A small helical binder at this site has to satisfy two kinds of chemistry at once. The surface mixes aromatic and sulfur-containing side chains with arginines and exposed backbone groups, so covering its nonpolar parts also means displacing water from their polar neighbours. The target is a Campylobacter methylated-DNA--[protein]-cysteine S-methyltransferase, a DNA repair protein, and the sequence may represent only one domain.

Target sequence: MSKDKSKKWVISAPLFYNYAKMFYDIYSSPLEQITLFSRDKKSLCGLYFDFASKNLAQGEFLADCKIFRQSKNWLDIYFSGVCPDFMPELDLCGSEFALSVWGELLAIKYGSSTSYGKIAKTLATKLGKEKIAAQAIGRAVGANPVPIIVPCHRVLGSDFGLKGYAYGLERKIALLKLEKIIYK

Starting binder: MEERIKELDELVDEIEDKTISKMTPEQRFAFQFMIAEFSKFKKEGLINEEAVEEFRKFFDELLSIQ

This is the structural model for those sequences.
Amino acid sequence: MSKDKSKKWVISAPLFYNYAKMFYDIYSSPLEQITLFSRDKKSLCGLYFDFASKNLAQGEFLADCKIFRQSKNWLDIYFSGVCPDFMPELDLCGSEFALSVWGELLAIKYGSSTSYGKIAKTLATKLGKEKIAAQAIGRAVGANPVPIIVPCHRVLGSDFGLKGYAYGLERKIALLKLEKIIYK
Amino acid sequence: MEERIKELDELVDEIEDKTISKMTPEQRFAFQFMIAEFSKFKKEGLINEEAVEEFRKFFDELLSIQ
Repeated sequence: MSKDKSKKWVISAPLFYNYAKMFYDIYSSPLEQITLFSRDKKSLCGLYFDFASKNLAQGEFLADCKIFRQSKNWLDIYFSGVCPDFMPELDLCGSEFALSVWGELLAIKYGSSTSYGKIAKTLATKLGKEKIAAQAIGRAVGANPVPIIVPCHRVLGSDFGLKGYAYGLERKIALLKLEKIIYK
Repeated sequence: MEERIKELDELVDEIEDKTISKMTPEQRFAFQFMIAEFSKFKKEGLINEEAVEEFRKFFDELLSIQ
């Protein structure tokens, strides 16, 4: 544990402190522990690997609620090697550009992949831009707050290379193998 | 006030572009938490001078992560 990291988490202003609420639950996946977050118990806003419980600040409350039960059911089905036929309600927050990229991620079908360049071309057209750099796509993909369910692991290089993964290449490989997605 | 909100949106973009890949899971959580609060404040008409200053302080601190 780093004392410096803990200091950066402190929100000292009464304005935020009194209005901030976050609910969480823990899911034991075949790979590792996953922590799920929701602001309203109705929609999922976060999914984190190896989130240390000692780092939960004030305003985080363990909850047994509908969105967490639905999300755990989704994960049970997914980790069994089957594509779930429903989607938990999502509450994704980020820049307008990040939201656009995450929308494209949600369109990638189970067992399929796409490339950073293809997403860049699609979004350039949709946003009325001449060009979007694939690197900008990659950074937004890495900012995805709900991995697995928002399938950032399905984005590869144009040569099917892994390129990277904000949550570690071992996790990306595990998810790709589970879905039988081809990669190099 | 509109200018300052726009500057905060640009800070969020910059953090996502330059800093997110360097964050720990806990820092990513804090960032997502504050983006959600910022969005809520905008939707509910709660943005004022004090709120802008608090959001800016937080986002500036995150942007400085090495």

All structures and effects on binding described here are computational predictions, not measurements.

Initially, binder helix 1 meets target S95, R139 and A143, while helix 2 lies across target M22, F37, Y48 and F51 and reaches the loop at C93. Each step mutates the template, meaning the best design so far.

## Step 1: Position 34

M34->G is predicted to leave binding essentially unchanged. In helix 2, M34 rests against target F16, which glycine only grazes. The binder shifts and its F29 picks up target Y19, possibly offsetting the loss. The starting design remains the template.

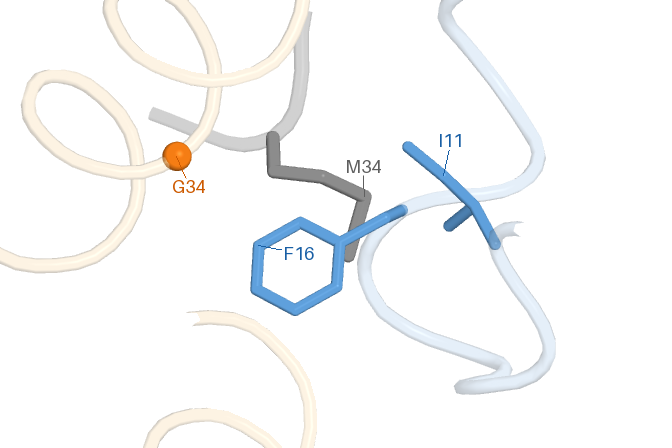
M34->G near target I11 and F16, with the old side chain gray, the new one orange and target residues blue. In every panel, a dashed line is a polar contact in that particular model; the text follows the consensus of the predictions, so the two can differ.

## Step 2: Positions 36, 41 and 61

A36->G + F41->Y + E61->A has little predicted effect on binding and is not retained. Binder position 36 gives up its packing against target R39 and C93, position 41 trades a glancing contact with target L15 for one with F16, and position 61 stays off the interface. The binder shifts, and its E16 loses a hydrogen bond to target S95.

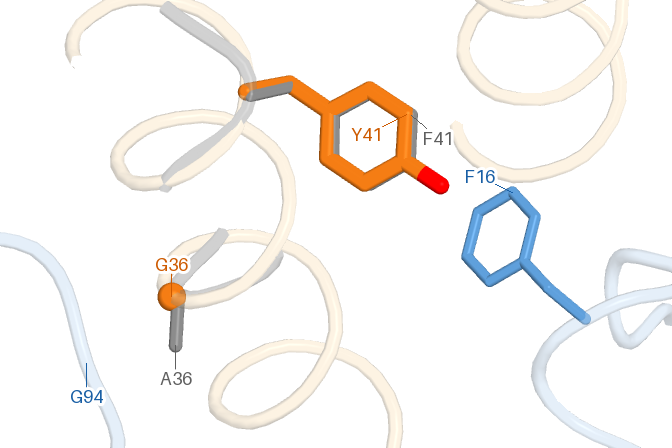
A36->G + F41->Y near target F16 and G94, with the old binder superimposed on the new pose.

## Step 3: Positions 17, 32 and 61

D17->E + Q32->K + E61->R is predicted to impair binding. In the template, which is kept, D17 forms a salt bridge with target R139 and Q32 lies against target P145. The variant cannot be placed reliably on the target, so contacts do not reveal which mutation is responsible.

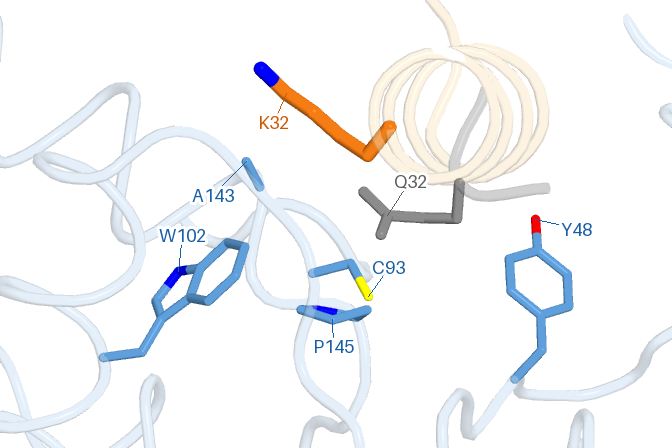
Q32->K with target Y48, C93, W102, A143 and P145.

## Step 4: Positions 17, 36 and 54

The combination D17->S + A36->S + E54->K is also predicted to impair binding and is dropped. Serine cannot reproduce the salt bridge from binder D17 to target R139, and binder S36 adds a hydroxyl where alanine meets target R39 and C93. Binder E54 only skims target A13. With no dependable model of the new complex, any explanation is tentative.

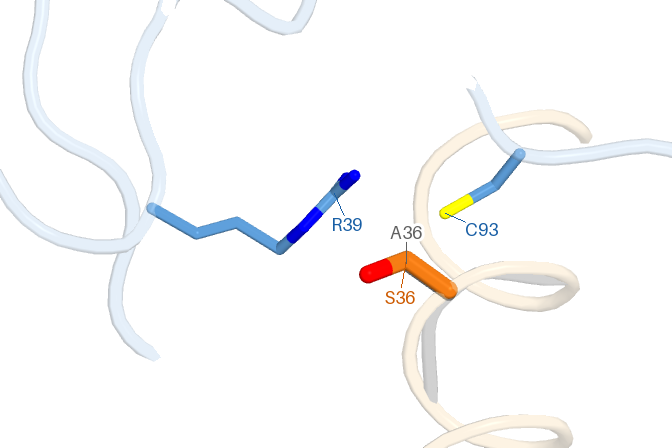
A36->S beside target R39 and C93, with the variant superimposed on the earlier design's pose.

## Step 5: Positions 25, 36 and 37

P25->V + A36->G + E37->D is predicted to improve binding greatly. Where binder P25 only brushes target Y48, F49 and F51, valine packs against Y48 and F51, plausibly because its branched hydrocarbon suits their rings. Binder G36 eases away from target R39 and C93, and D37 comes into faint contact with target F16 and A20.

Elsewhere, binder Q32 gains a hydrogen bond to the target C93 backbone, and binder D13 and E16 settle against target S95 and A143, respectively, although binder E26 leaves target F51. No mutation can be credited alone, and all three enter the template.

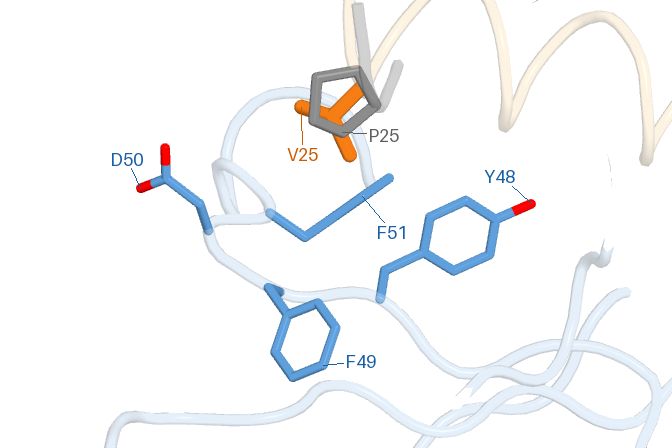
P25->V beside target Y48, F49, D50 and F51.

## Step 6: Positions 25, 33 and 39

Introducing V25->S + F33->S + S39->K is predicted to impair binding, so the template stands. The serines surrender the packing of binder V25 against target Y48 and F51, and of binder F33 against target A20 and M22. Binder V12 and D13 also disengage from target S95. New hydrogen bonds, including one from binder K39 to the target G94 backbone, apparently fail to compensate.

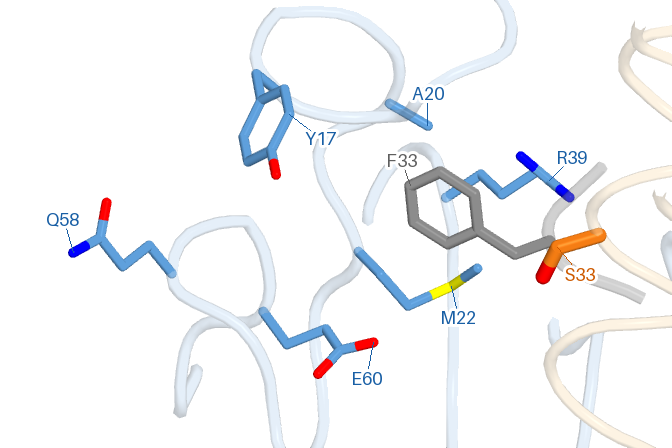
F33->S with target residues including A20, M22 and R39.

## Step 7: Position 32

Q32->H alone is predicted to impair binding. Histidine still lies against target P145, but hydrogen-bonds to target Y48 and the A143 backbone in place of R39 and the C93 backbone. Binder D13 also loses its hydrogen bond to target S95. The flexible glutamine amide may fit this polar region better than a ring, and Q32 stays.

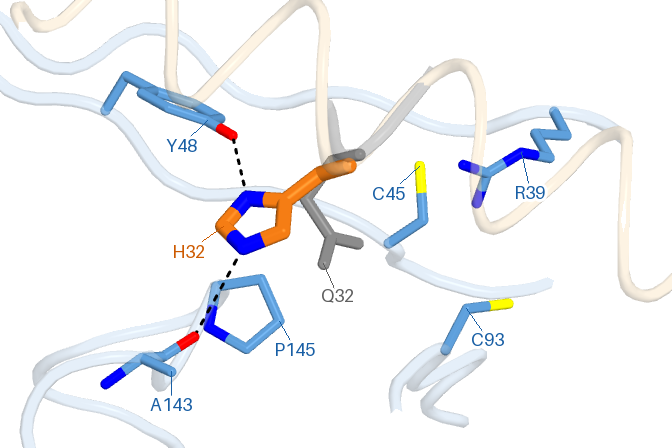
Q32->H among target R39, Y48, C93, A143 and P145.

## Step 8: Position 13

D13->A is predicted to improve binding substantially and joins the template. The contacts do not explain why: aspartate packs against and hydrogen-bonds to target S95, alanine hardly reaches it, and binder E16 loses contact with target A143. Alanine may stabilize helix 1, or avoid the cost of partly burying a carboxylate near binder E16 and D17.

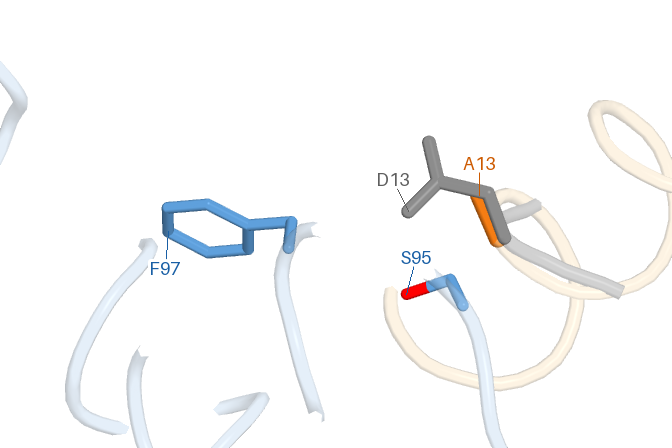
D13->A beside target S95 and F97.

## Step 9: Positions 28, 29 and 30

Together, R28->L + F29->I + A30->I are predicted to impair binding, and none is kept. Binder L28 meets target Y48 but cannot make arginine's hydrogen bonds to target Y167 and the G142 backbone. Binder I29 retains target F37, Y48 and F51 while losing M22 and E60. These losses seem to outweigh new packing between binder I30 and target W9.

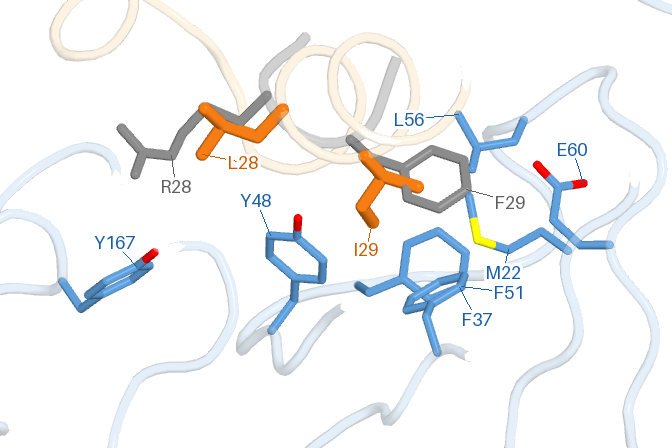
R28->L + F29->I with target M22, F37, Y48, F51, E60 and Y167.

## Step 10: Position 58

Predicted binding is about the same with F58->H, and the template is unchanged. In helix 3, F58 leans on target W9, whereas histidine finds no lasting partner. Binder M34 also loses target F16, suggesting that neither contact is essential.

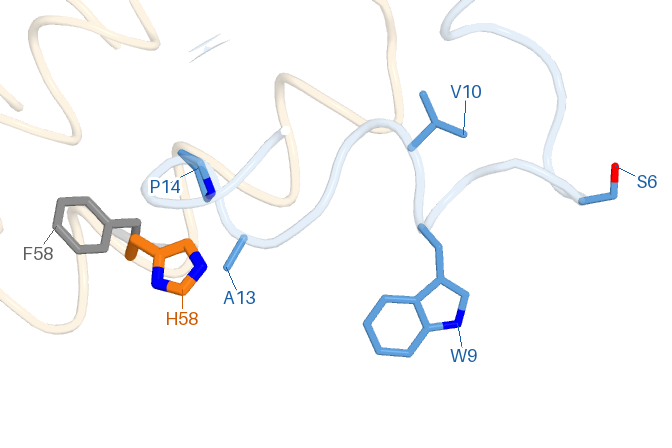
F58->H near target W9, V10, A13 and P14.

## Step 11: Positions 16, 29 and 33

E16->H + F29->H + F33->Y is predicted to impair binding severely and is discarded. Binder H16 lies along target G94, S95, A98 and W102 but lacks glutamate's hydrogen bonds to S95. Binder H29 keeps its neighbours and adds a hydrogen bond to target E60, yet places a polar ring in a largely nonpolar pocket. Binder Y33 loses target A20, the binder shifts, and its R28 releases target Y167. Any of these could contribute.

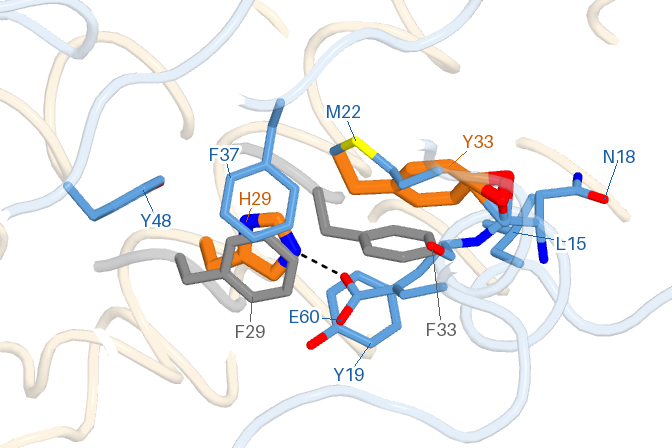
F29->H + F33->Y with target Y19, M22, F37, Y48 and E60.

## Step 12: Position 35

On its own, I35->K is predicted to impair binding sharply. Isoleucine simply rests on target C93, whereas lysine contacts both C93 and G94 and hydrogen-bonds to the C93 backbone. The likely cost is stripping water from a charged group that gains no salt bridge in return. The template keeps I35.

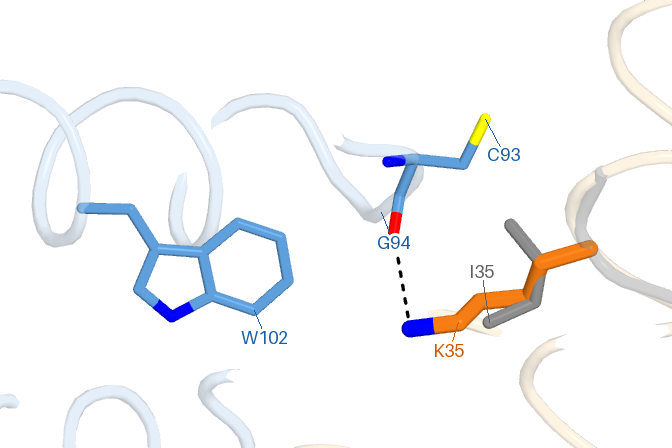
I35->K beside target C93, G94 and W102.

## Step 13: Position 33

F33->L is predicted to impair binding and is not adopted. Leucine keeps target M22 but exchanges target A20 for Y17, and neighbouring binder Q32 loses its hydrogen bond to the target C93 backbone. Hydrophobicity alone seems insufficient here, perhaps because side-chain shape affects how Q32 sits.

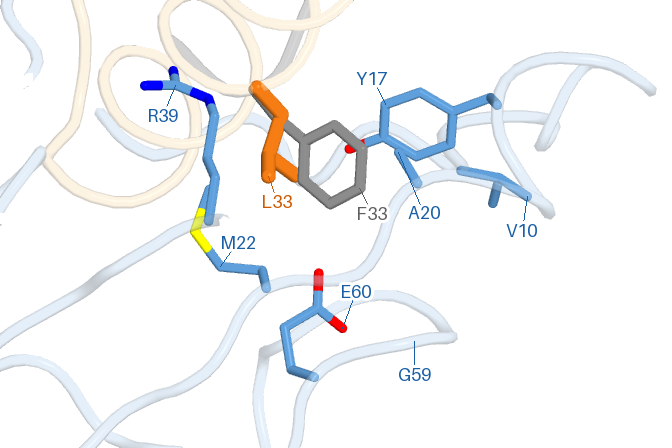
F33->L with target Y17, A20, M22 and R39.

## Step 14: Positions 13, 17 and 62

A13->R + D17->W + L62->Q is predicted to impair binding greatly, leaving the template as it is. Binder R13 packs against target S95 and F97, and binder W17 covers target Q135, A136 and R139 but forfeits the salt bridge. Losing an acid and adding a base near R139 may be unfavorable. Binder position 62 stays off the interface, although glutamine there could disturb the fold.

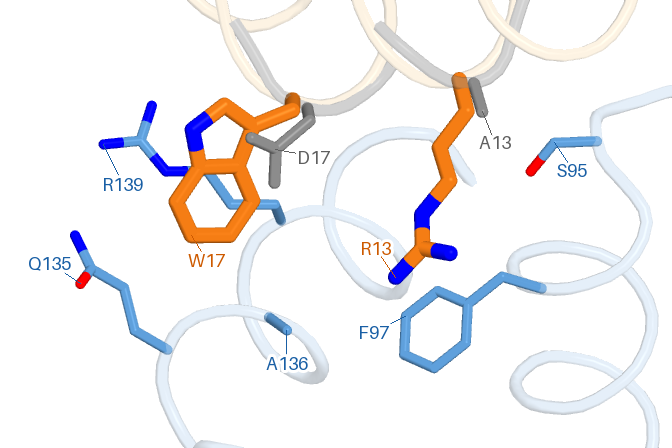
A13->R + D17->W with target S95, F97, Q135, A136 and R139.

## Step 15: Positions 33, 35 and 58

F33->V + I35->V + F58->H is predicted to improve binding and becomes the template. Binder V33 keeps target M22 but not A20, binder V35 still meets target C93, and binder H58 leaves target W9 to skim S12 and L15. In helix 1, V12 and E16 gain packing against target G94 and A143, respectively. The compact valines may let the binder settle closer, in a way that leucine at 33 does not. F58->H alone is neutral in step 10, but neither valine is tested separately.

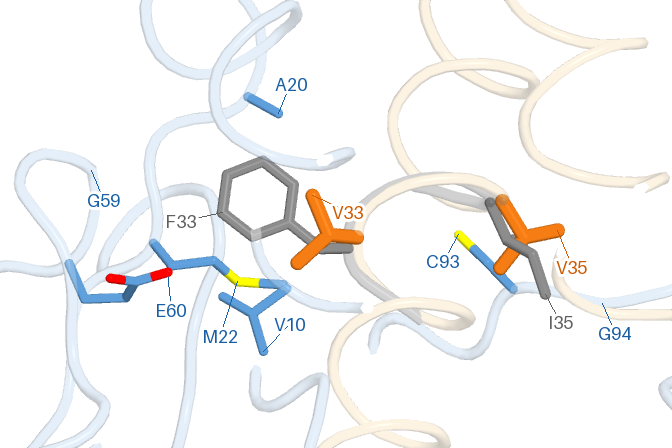
F33->V + I35->V with target A20, M22, C93 and G94.

## What the predictions favor

The best design overall carries D13->A + P25->V + F33->V + I35->V + A36->G + E37->D + F58->H and is predicted to bind far better than the starting binder.

Final binder: MEERIKELDELVAEIEDKTISKMTVEQRFAFQVMVGDFSKFKKEGLINEEAVEEFRKHFDELLSIQ

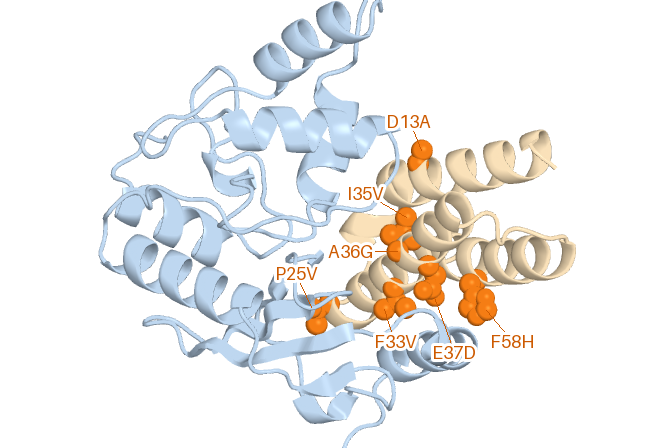
The final complex, with the target pale blue, the binder pale orange and side chains that differ from the start as orange spheres.

The predictions favor a nonpolar face on binder helix 2: F29 in the pocket formed by target M22, F37, Y48 and F51, flanked by valines at 25, 33 and 35 against target Y48, M22 and C93. Polar anchors surround this face, pairing binder E16 with target S95, binder D17 with target R139, binder R28 with target G142 and Y167, and binder Q32 with target R39 and the C93 backbone. Single mutations support alanine over aspartate at binder position 13, glutamine over histidine at 32 and a nonpolar residue over lysine at 35. The other preferences rest on grouped mutations and modelled contacts, while positions 34 and 58 appear tolerant.

The predictions disfavor lysine at 35 and leucine at 33 and, less certainly, polar residues at 25, 29 or 33 and removal of the charged anchors. Extra contacts are a poor guide here, since a hydrogen bond from a charged side chain may cost more than it returns.